# A helical minibinder against Cilia- and flagella-associated protein 36

An aspartate on a short loop stands out in this otherwise helical binding site, at the edge of a hydrophobic surface. The target was Cilia- and flagella-associated protein 36 from Oomycota, possibly a single domain of it, and the binder was an 83-residue minibinder. All structures and binding outcomes here were computed, and none was measured experimentally.

Target sequence: MASSIITRAAEFCSSPKFERVFDNFARDHADVFIDATEAKGGDVEHKHEYKELHDQYLKLFEEELSEFVESEGATIEEFFKECREIHDGQYTALFDEHTYAWFVDHLLACMDYKHFYGLMVNEARRLHQRK

Starting binder: SYLLIILLGLPFEAAYARRGPSVSGEEAEIFEKGFALRKRLMKKFEEASEEEDKEIADNLSDEEWDIIQDVVRLFRKLMRANQ

Here is the predicted structure of the unmutated complex.
Amino acid sequence: MASSIITRAAEFCSSPKFERVFDNFARDHADVFIDATEAKGGDVEHKHEYKELHDQYLKLFEEELSEFVESEGATIEEFFKECREIHDGQYTALFDEHTYAWFVDHLLACMDYKHFYGLMVNEARRLHQRK
Amino acid sequence: SYLLIILLGLPFEAAYARRGPSVSGEEAEIFEKGFALRKRLMKKFEEASEEEDKEIADNLSDEEWDIIQDVVRLFRKLMRANQ
């Protein structure tokens, strides 16, 4: 009935409101990746700017999650403690329940630099094609 | 960084154990590096104050970050292979 803070955070991270924050980030910074849209293959110069923006993207994720956790009456420290206490049995439940699978996949995708790079290049390409 | 702490709490050893019958030598090496890094980081977090936890998470070396990237990518691959 009352769900854990982890469950509520997973639901928040699946929400359109949360996704819009990152869509806006991508749109706001896509111009940095314009040169990458012209690169042949994936073996192009990976500028320090790209890695710095990935770090900012991750910090934005942390900030939004932190704000949600606090709005729910928990502390970040309590959230961290609960995440650290997940067992193998709870791991199976996380992956077998669609909400938790979405949360874990989304978290891993955000942390994957190559995934982030691809998102930003695609957004830059999309904006370039639109008038 | 709280995302790193969340990541370290995921039971990726169990995900590795469920990987199916073939894992390349390169994939096994990635997991071994990830397990070793997780062990080192969890020990540091155990011994640290709350302020030190943030410092540790925010100041990973490029090599440590590259290991995390490889593990994240492989973990995602395993998750998708199980769908």

At the start, binder helix 1 lay against target Phe79, Phe80, Leu107 and Met111. Binder helix 4 covered target Leu108 and reached the loop aspartate, Asp112. Each design was compared with the parent sequence, meaning the best design up to that point.

## 1. L10I

The predicted outcome of L10I was a gain in binding. In helix 1, Leu10 had touched target Val104, whereas Ile10 met target Ile86 and Tyr100. The binder shifted, bringing its Leu4 against target Leu58, Phe61 and Met111. Branching nearer the backbone may have favored this seating. The mutation was kept.

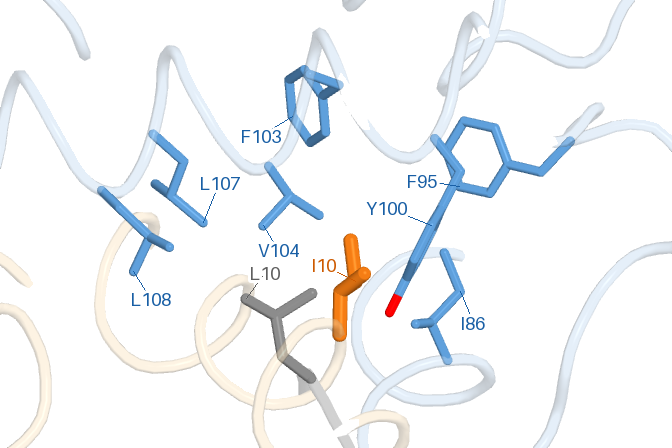
L10I near target Ile86, Tyr100 and Val104, with the old side chain gray, the new one orange and target residues blue. Here and below, any dashes link polar atoms that lie close in one sampled model; the text counts only contacts that most of the models share.

## 2. P11I and F75L

The P11I, F75L variant was modelled as a much stronger binder than its parent. Binder position 11 still touched target Val104, and position 75 still touched target Leu108, while helix 1 gained contacts with target Phe80, Arg84 and His87. Removing a proline may have regularized that helix, although neither mutation was tested alone. Both were carried forward.

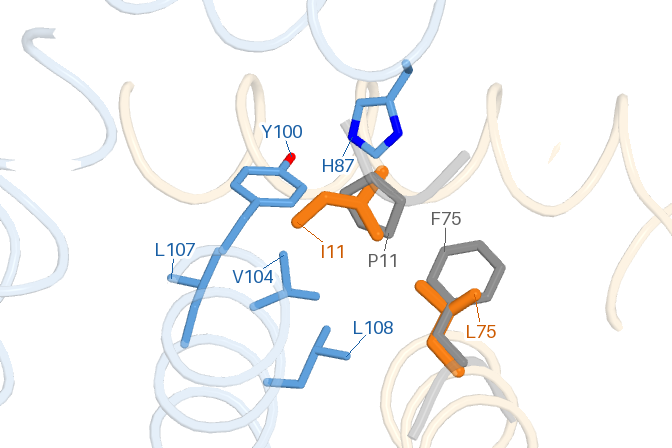
P11I and F75L near target Val104 and Leu108, with the old binder overlaid on the new pose.

## 3. R76N

According to the prediction, R76N probably lowered affinity sharply. Arg76, in binder helix 4, had lain along target Leu108 and Ala109 and formed a salt bridge with Asp112. The short, neutral asparagine made no lasting contact, and the binder docked differently, suggesting that reach and charge mattered here.

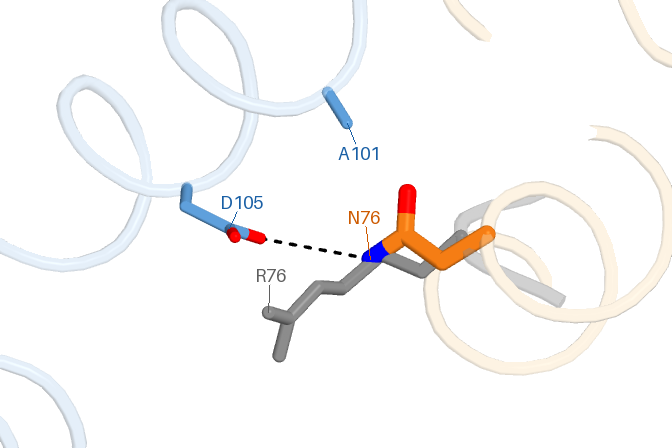
R76N near target Ala101 and Asp105, with the old binder overlaid on the new pose.

## 4. V72M

The computed outcome of V72M was a large loss of binding. Binder Val72 had nestled among target Leu108, Met111 and Asp112. Methionine instead met target Val104 and Leu108 in a different binding arrangement, perhaps because it was too long for the space under helix 4.

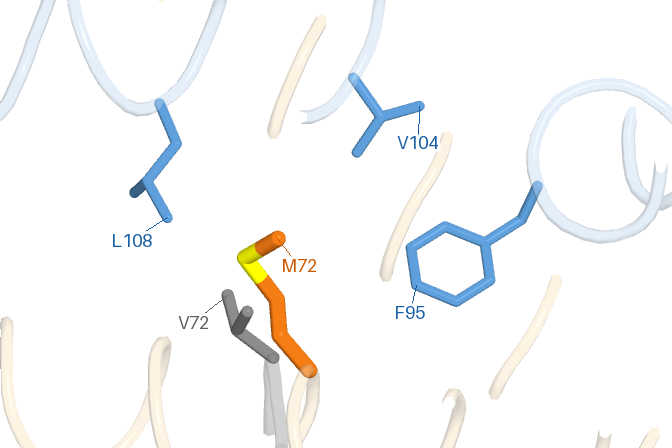
V72M near target Val104 and Leu108, with the old binder overlaid on the new pose.

## 5. L4V, L8A and L75W

Combining L4V, L8A and L75W gave a much weaker predicted binder. Binder Val4 retained target Leu58 and Met111 but lost Phe61 and Leu107. Binder Ala8 still touched target Met111, and Trp75 reached target Val104 as well as Leu108. Thinner packing under helix 1 or the bulky tryptophan could have been responsible.

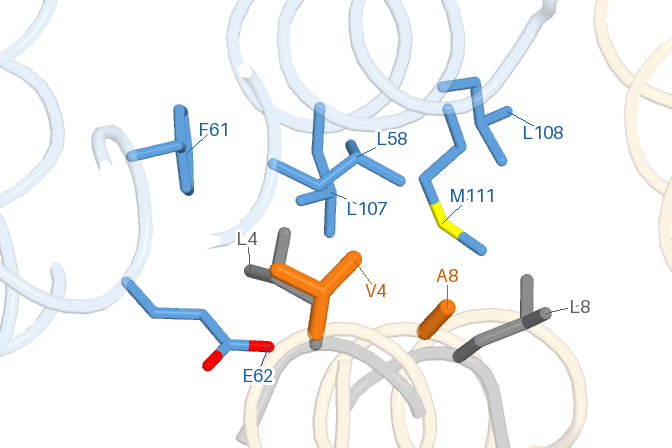
L4V and L8A near target Leu58, Phe61, Leu107 and Met111.

## 6. D58Q

In the model, D58Q probably reduced affinity greatly. Asp58, in binder helix 3, had paired with target Lys59 while sitting near the like-charged Asp55. Glutamine held no steady contact, and the binding orientation changed. The salt bridge apparently outweighed any repulsion.

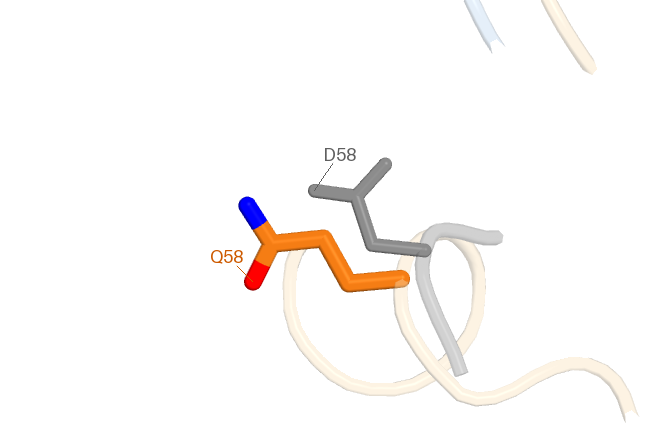
D58Q, with the old binder overlaid on the new pose and no target residue near enough to draw.

## 7. L3I, A14S and Q69L

The expected result of L3I, A14S and Q69L was a large drop in binding. Binder position 3 kept target Glu62 but lost Ile76 and Phe80, and position 14 left target His87 to graze Phe95. Binder Leu69 touched target Met111 but could not replace glutamine's hydrogen bonds to the backbone of Met111 and Tyr113. The binder shifted, and any of these losses may have contributed.

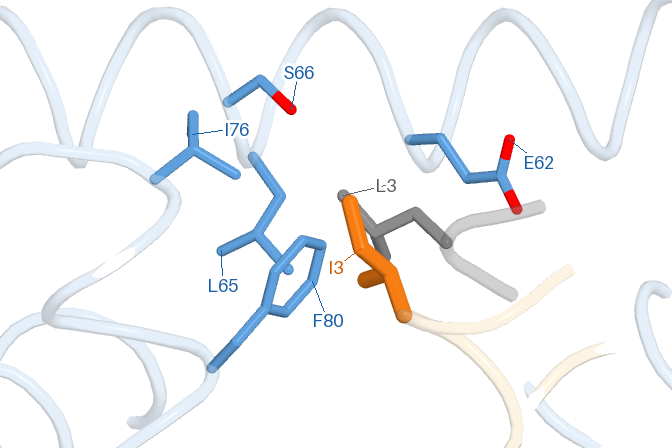
L3I near target Glu62, Ile76 and Phe80.

## 8. L3Y, L75V and R80N

The L3Y, L75V, R80N variant was predicted to bind about as well as its parent. Binder Tyr3 kept leucine's partners and added target Ser66, Val75 stayed on target Leu108, and Asn80 gave up a glancing contact with target Asp105. Binder Arg76 switched its salt bridge from target Asp112 to Asp105, possibly an even trade. These mutations were not kept.

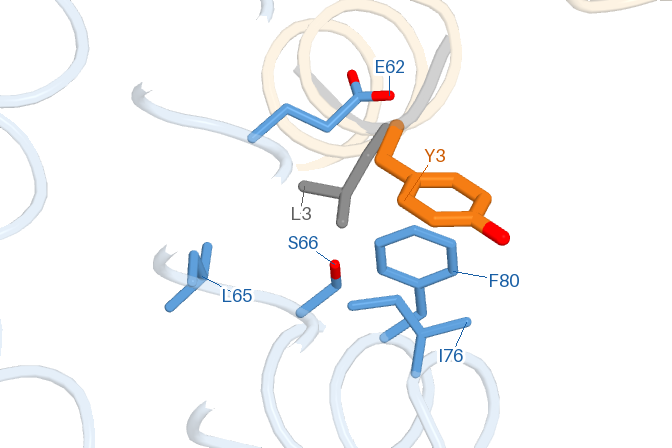
L3Y near target Glu62, Ser66, Ile76 and Phe80.

## 9. L75M and R76L

As modelled, L75M with R76L probably cut affinity severely. Binder position 75 left target Leu108 and only brushed Val104. Leucine at binder position 76 could not pair with target Asp112, and lay against Ala101, Val104 and Asp105 in a rearranged complex. The lost charge was a plausible cause, though this design did not isolate it.

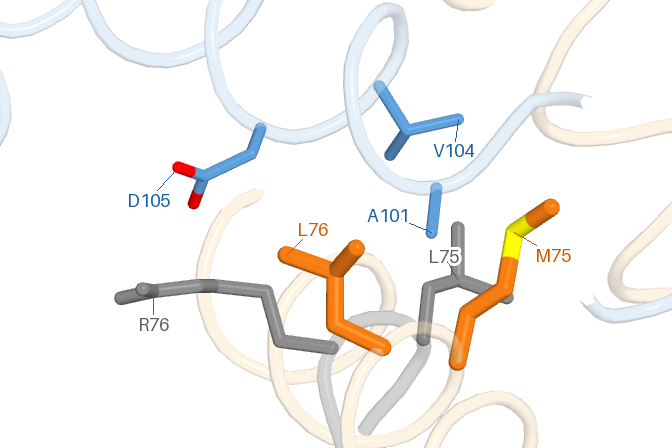
R76L and L75M near target Ala101, Val104 and Asp105, with the old binder overlaid on the new pose.

## 10. M79F

The predicted outcome of M79F was no real change in binding. Met79, late in binder helix 4, had touched target Ala101 and Val104, while phenylalanine touched only Val104. The aromatic ring seemed to offer no advantage, and methionine stayed.

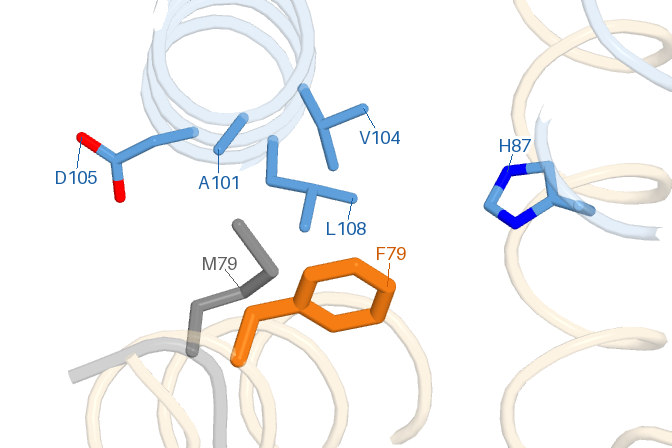
M79F near target Ala101, Val104 and Asp105.

## 11. A14N and Q69L

With A14N and Q69L, the design was computed to be a far weaker binder. It docked differently, with binder Asn14 on target Phe95 instead of His87. Binder Leu69 again touched target Met111 without glutamine's backbone hydrogen bonds. As in design 7, positions 14 and 69 changed together, so their effects could not be separated.

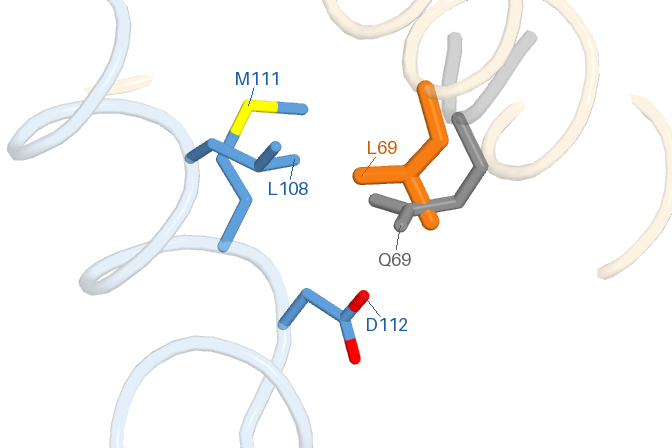
Q69L near target Leu108, Met111 and Asp112, with the old binder overlaid on the new pose.

## 12. S1P, L4P and D53R

Per the model, S1P, L4P and D53R together probably boosted affinity. Binder Pro1 exchanged serine's hydrogen bonds to target Lys59 and Glu62 for packing against Leu58 and Lys59. Binder Pro4 retained only target Met111. In helix 3, Arg53 formed a salt bridge with target Glu77, where aspartate had made no stable contact.

Proline is often tolerated at the start of a helix, so a stiffer N-terminus may have helped alongside the new charge pair. All three mutations entered the parent sequence.

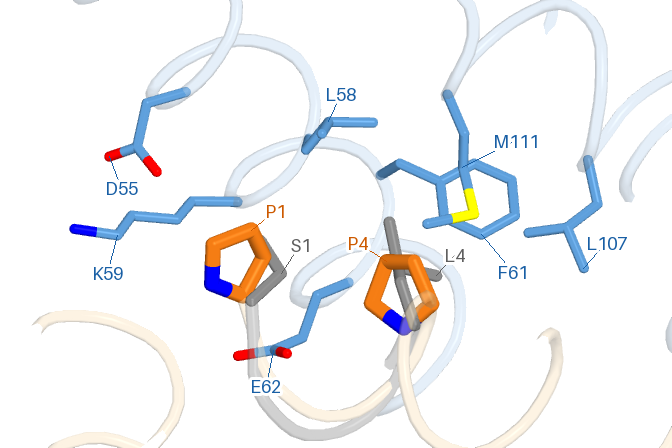
L4P and S1P near target Leu58, Lys59, Glu62 and Met111.

## 13. P1S

The computed outcome of the reversion P1S was a large loss of binding. Serine regained its hydrogen bond to target Glu62 but lost Leu58, and binder Leu3 and Leu7 slid off target Phe80. Proline therefore mattered in this background, perhaps by holding helix 1 in register.

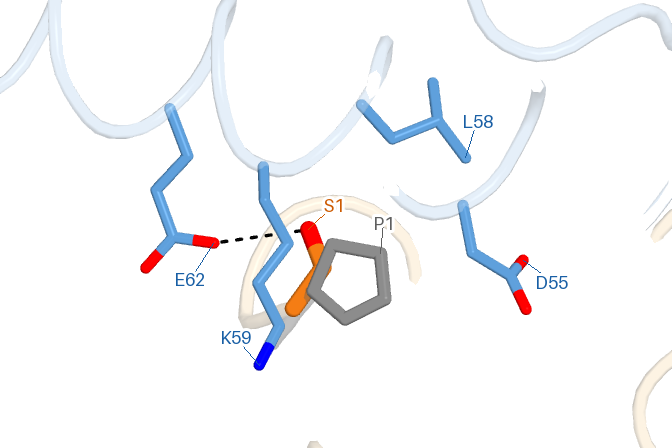
P1S near target Leu58, Lys59 and Glu62.

## 14. R18E, L75V and R76K

The R18E, L75V, R76K variant was predicted to bind much more weakly than its parent. Binder position 18 lost a faint contact with target Thr92, and Val75 stayed on target Leu108. Binder Lys76 preserved the salt bridge to target Asp112 but lost Ala109, while helix 1 shed some packing. Charge alone may not have sufficed at position 76, although the other mutations clouded that inference.

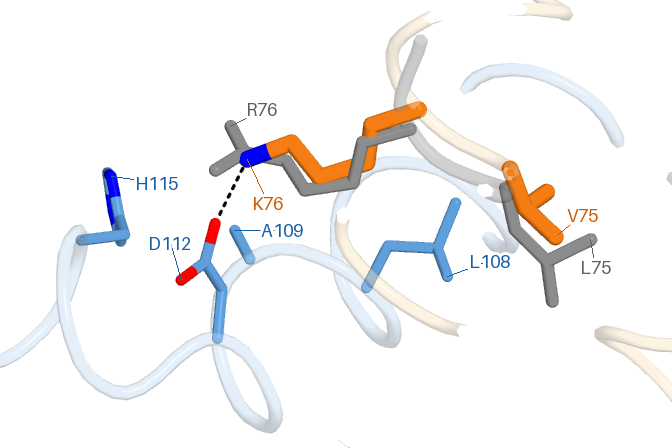
R76K and L75V near target Leu108, Ala109 and Asp112.

## 15. I10L and I68V

According to the model, I10L with I68V probably lowered affinity greatly. Binder position 10 left target Arg84 and His87 for Phe79, Phe103 and Leu107, keeping Cys83 as the binder shifted. Binder position 68 grazed target Met111 before and after. The result echoed the preference for isoleucine in design 1, but I68V may also have contributed.

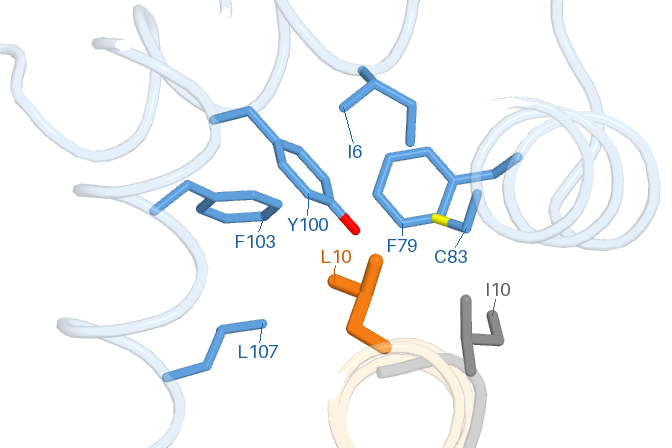
I10L near target Phe79, Cys83, Phe103 and Leu107, with the old binder overlaid on the new pose.

## 16. I6V, L8R and I11M

The expected outcome of I6V, L8R and I11M was a steep fall in binding. The original helix 1 residues had touched target Phe80, Met111 and Val104, respectively. The variant could not be placed reliably, so its contacts offered no explanation. A charged arginine facing hydrophobic surface was one possible cause.

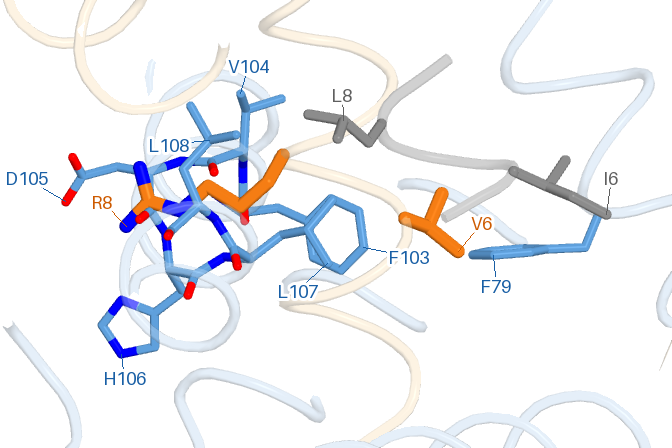
L8R and I6V near target Phe79, Phe103 and Leu107, with the variant overlaid on the parent's pose.

## 17. Y2H

The Y2H variant was modelled as by far the weaker binder. Binder Tyr2 had rested against target Glu62 and Phe80, with a backbone hydrogen bond to Glu62. Histidine moved to target Asp55 and Lys59 as the binder slipped. Its smaller, more polar ring may have been a poorer partner for target Phe80.

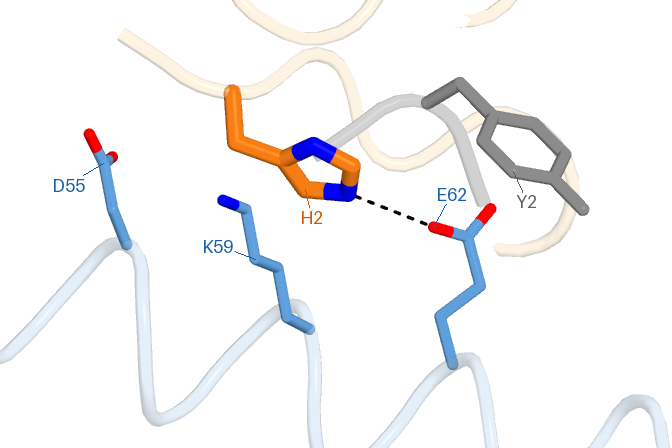
Y2H near target Asp55, Lys59 and Glu62, with the old binder overlaid on the new pose.

## 18. R76L

In the prediction, R76L alone probably weakened binding severely. No reliable arrangement emerged, leaving leucine's contacts unknown. It could not have reproduced arginine's salt bridge to target Asp112, which supported the need for a long, positive side chain inferred from design 3.

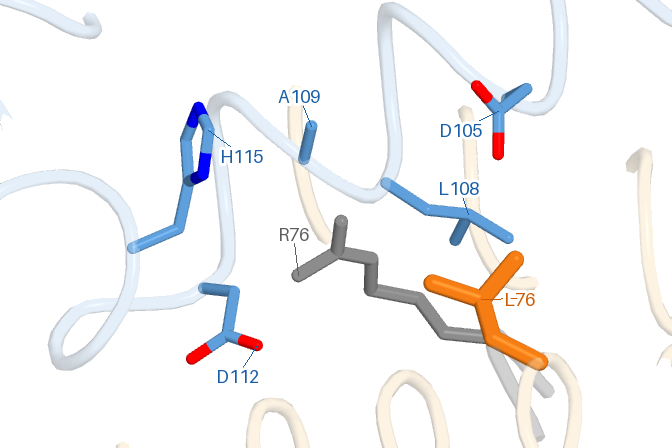
R76L near target Leu108, Ala109 and Asp112, with the variant overlaid on the parent's pose.

## 19. K54R and I68V

The predicted outcome of K54R and I68V was a large loss of binding. Binder positions 54 and 68 lost marginal contacts with target Glu62 and Met111, respectively. The binder shifted, and its Tyr2 and Leu3 lost their backbone hydrogen bonds to target Glu62. The local contacts did not explain why such conservative mutations had this effect.

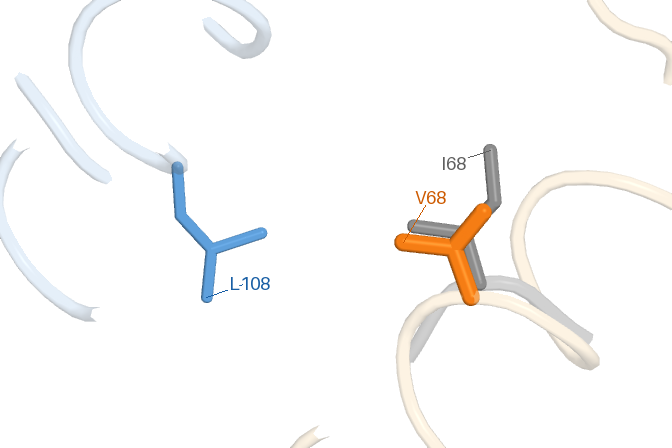
I68V near target Leu108, with the old binder overlaid on the new pose.

## The best design and its lessons

Design 12 was the best overall, with far stronger predicted binding than the start and a confidently modelled interface. It carried S1P, L4P, L10I, P11I, D53R and F75L.

Final binder: PYLPIILLGIIFEAAYARRGPSVSGEEAEIFEKGFALRKRLMKKFEEASEEERKEIADNLSDEEWDIIQDVVRLLRKLMRANQ

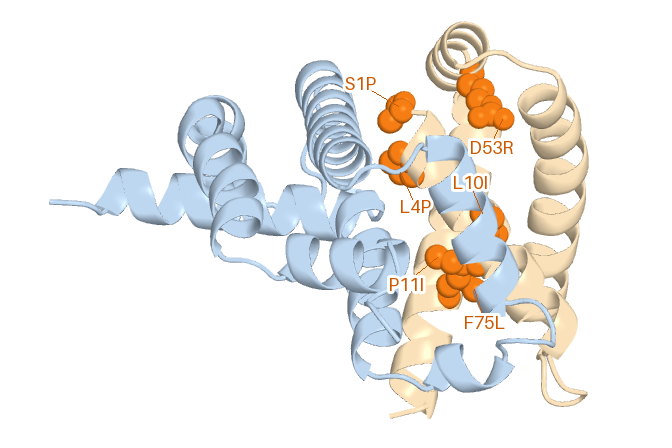
The final complex, with the target pale blue, the binder pale orange and side chains that differ from the start as orange spheres.

The predictions favored a hydrophobic binder helix 1, with Leu3, Leu7, Ile10 and Ile11 covering the surface around target Phe80, Cys83 and Val104. At the binder's N-terminus, they preferred Pro1 to serine and Tyr2 to histidine, with the nearby backbone hydrogen-bonded to target Glu62.

On binder helix 4, they favored compact Val72 and long, positive Arg76 near target Leu108 and Asp112, and probably Gln69 for bonding to the target backbone. On helix 3, they favored acidic Asp58 opposite target Lys59, and possibly Arg53 opposite target Glu77. Binder position 79 accepted either methionine or phenylalanine.

The clearest changes to avoid, by these predictions, were removing the charge at binder position 58 or 76, lengthening Val72 to methionine, and making substitutions that let helix 1 slide away from target Phe80.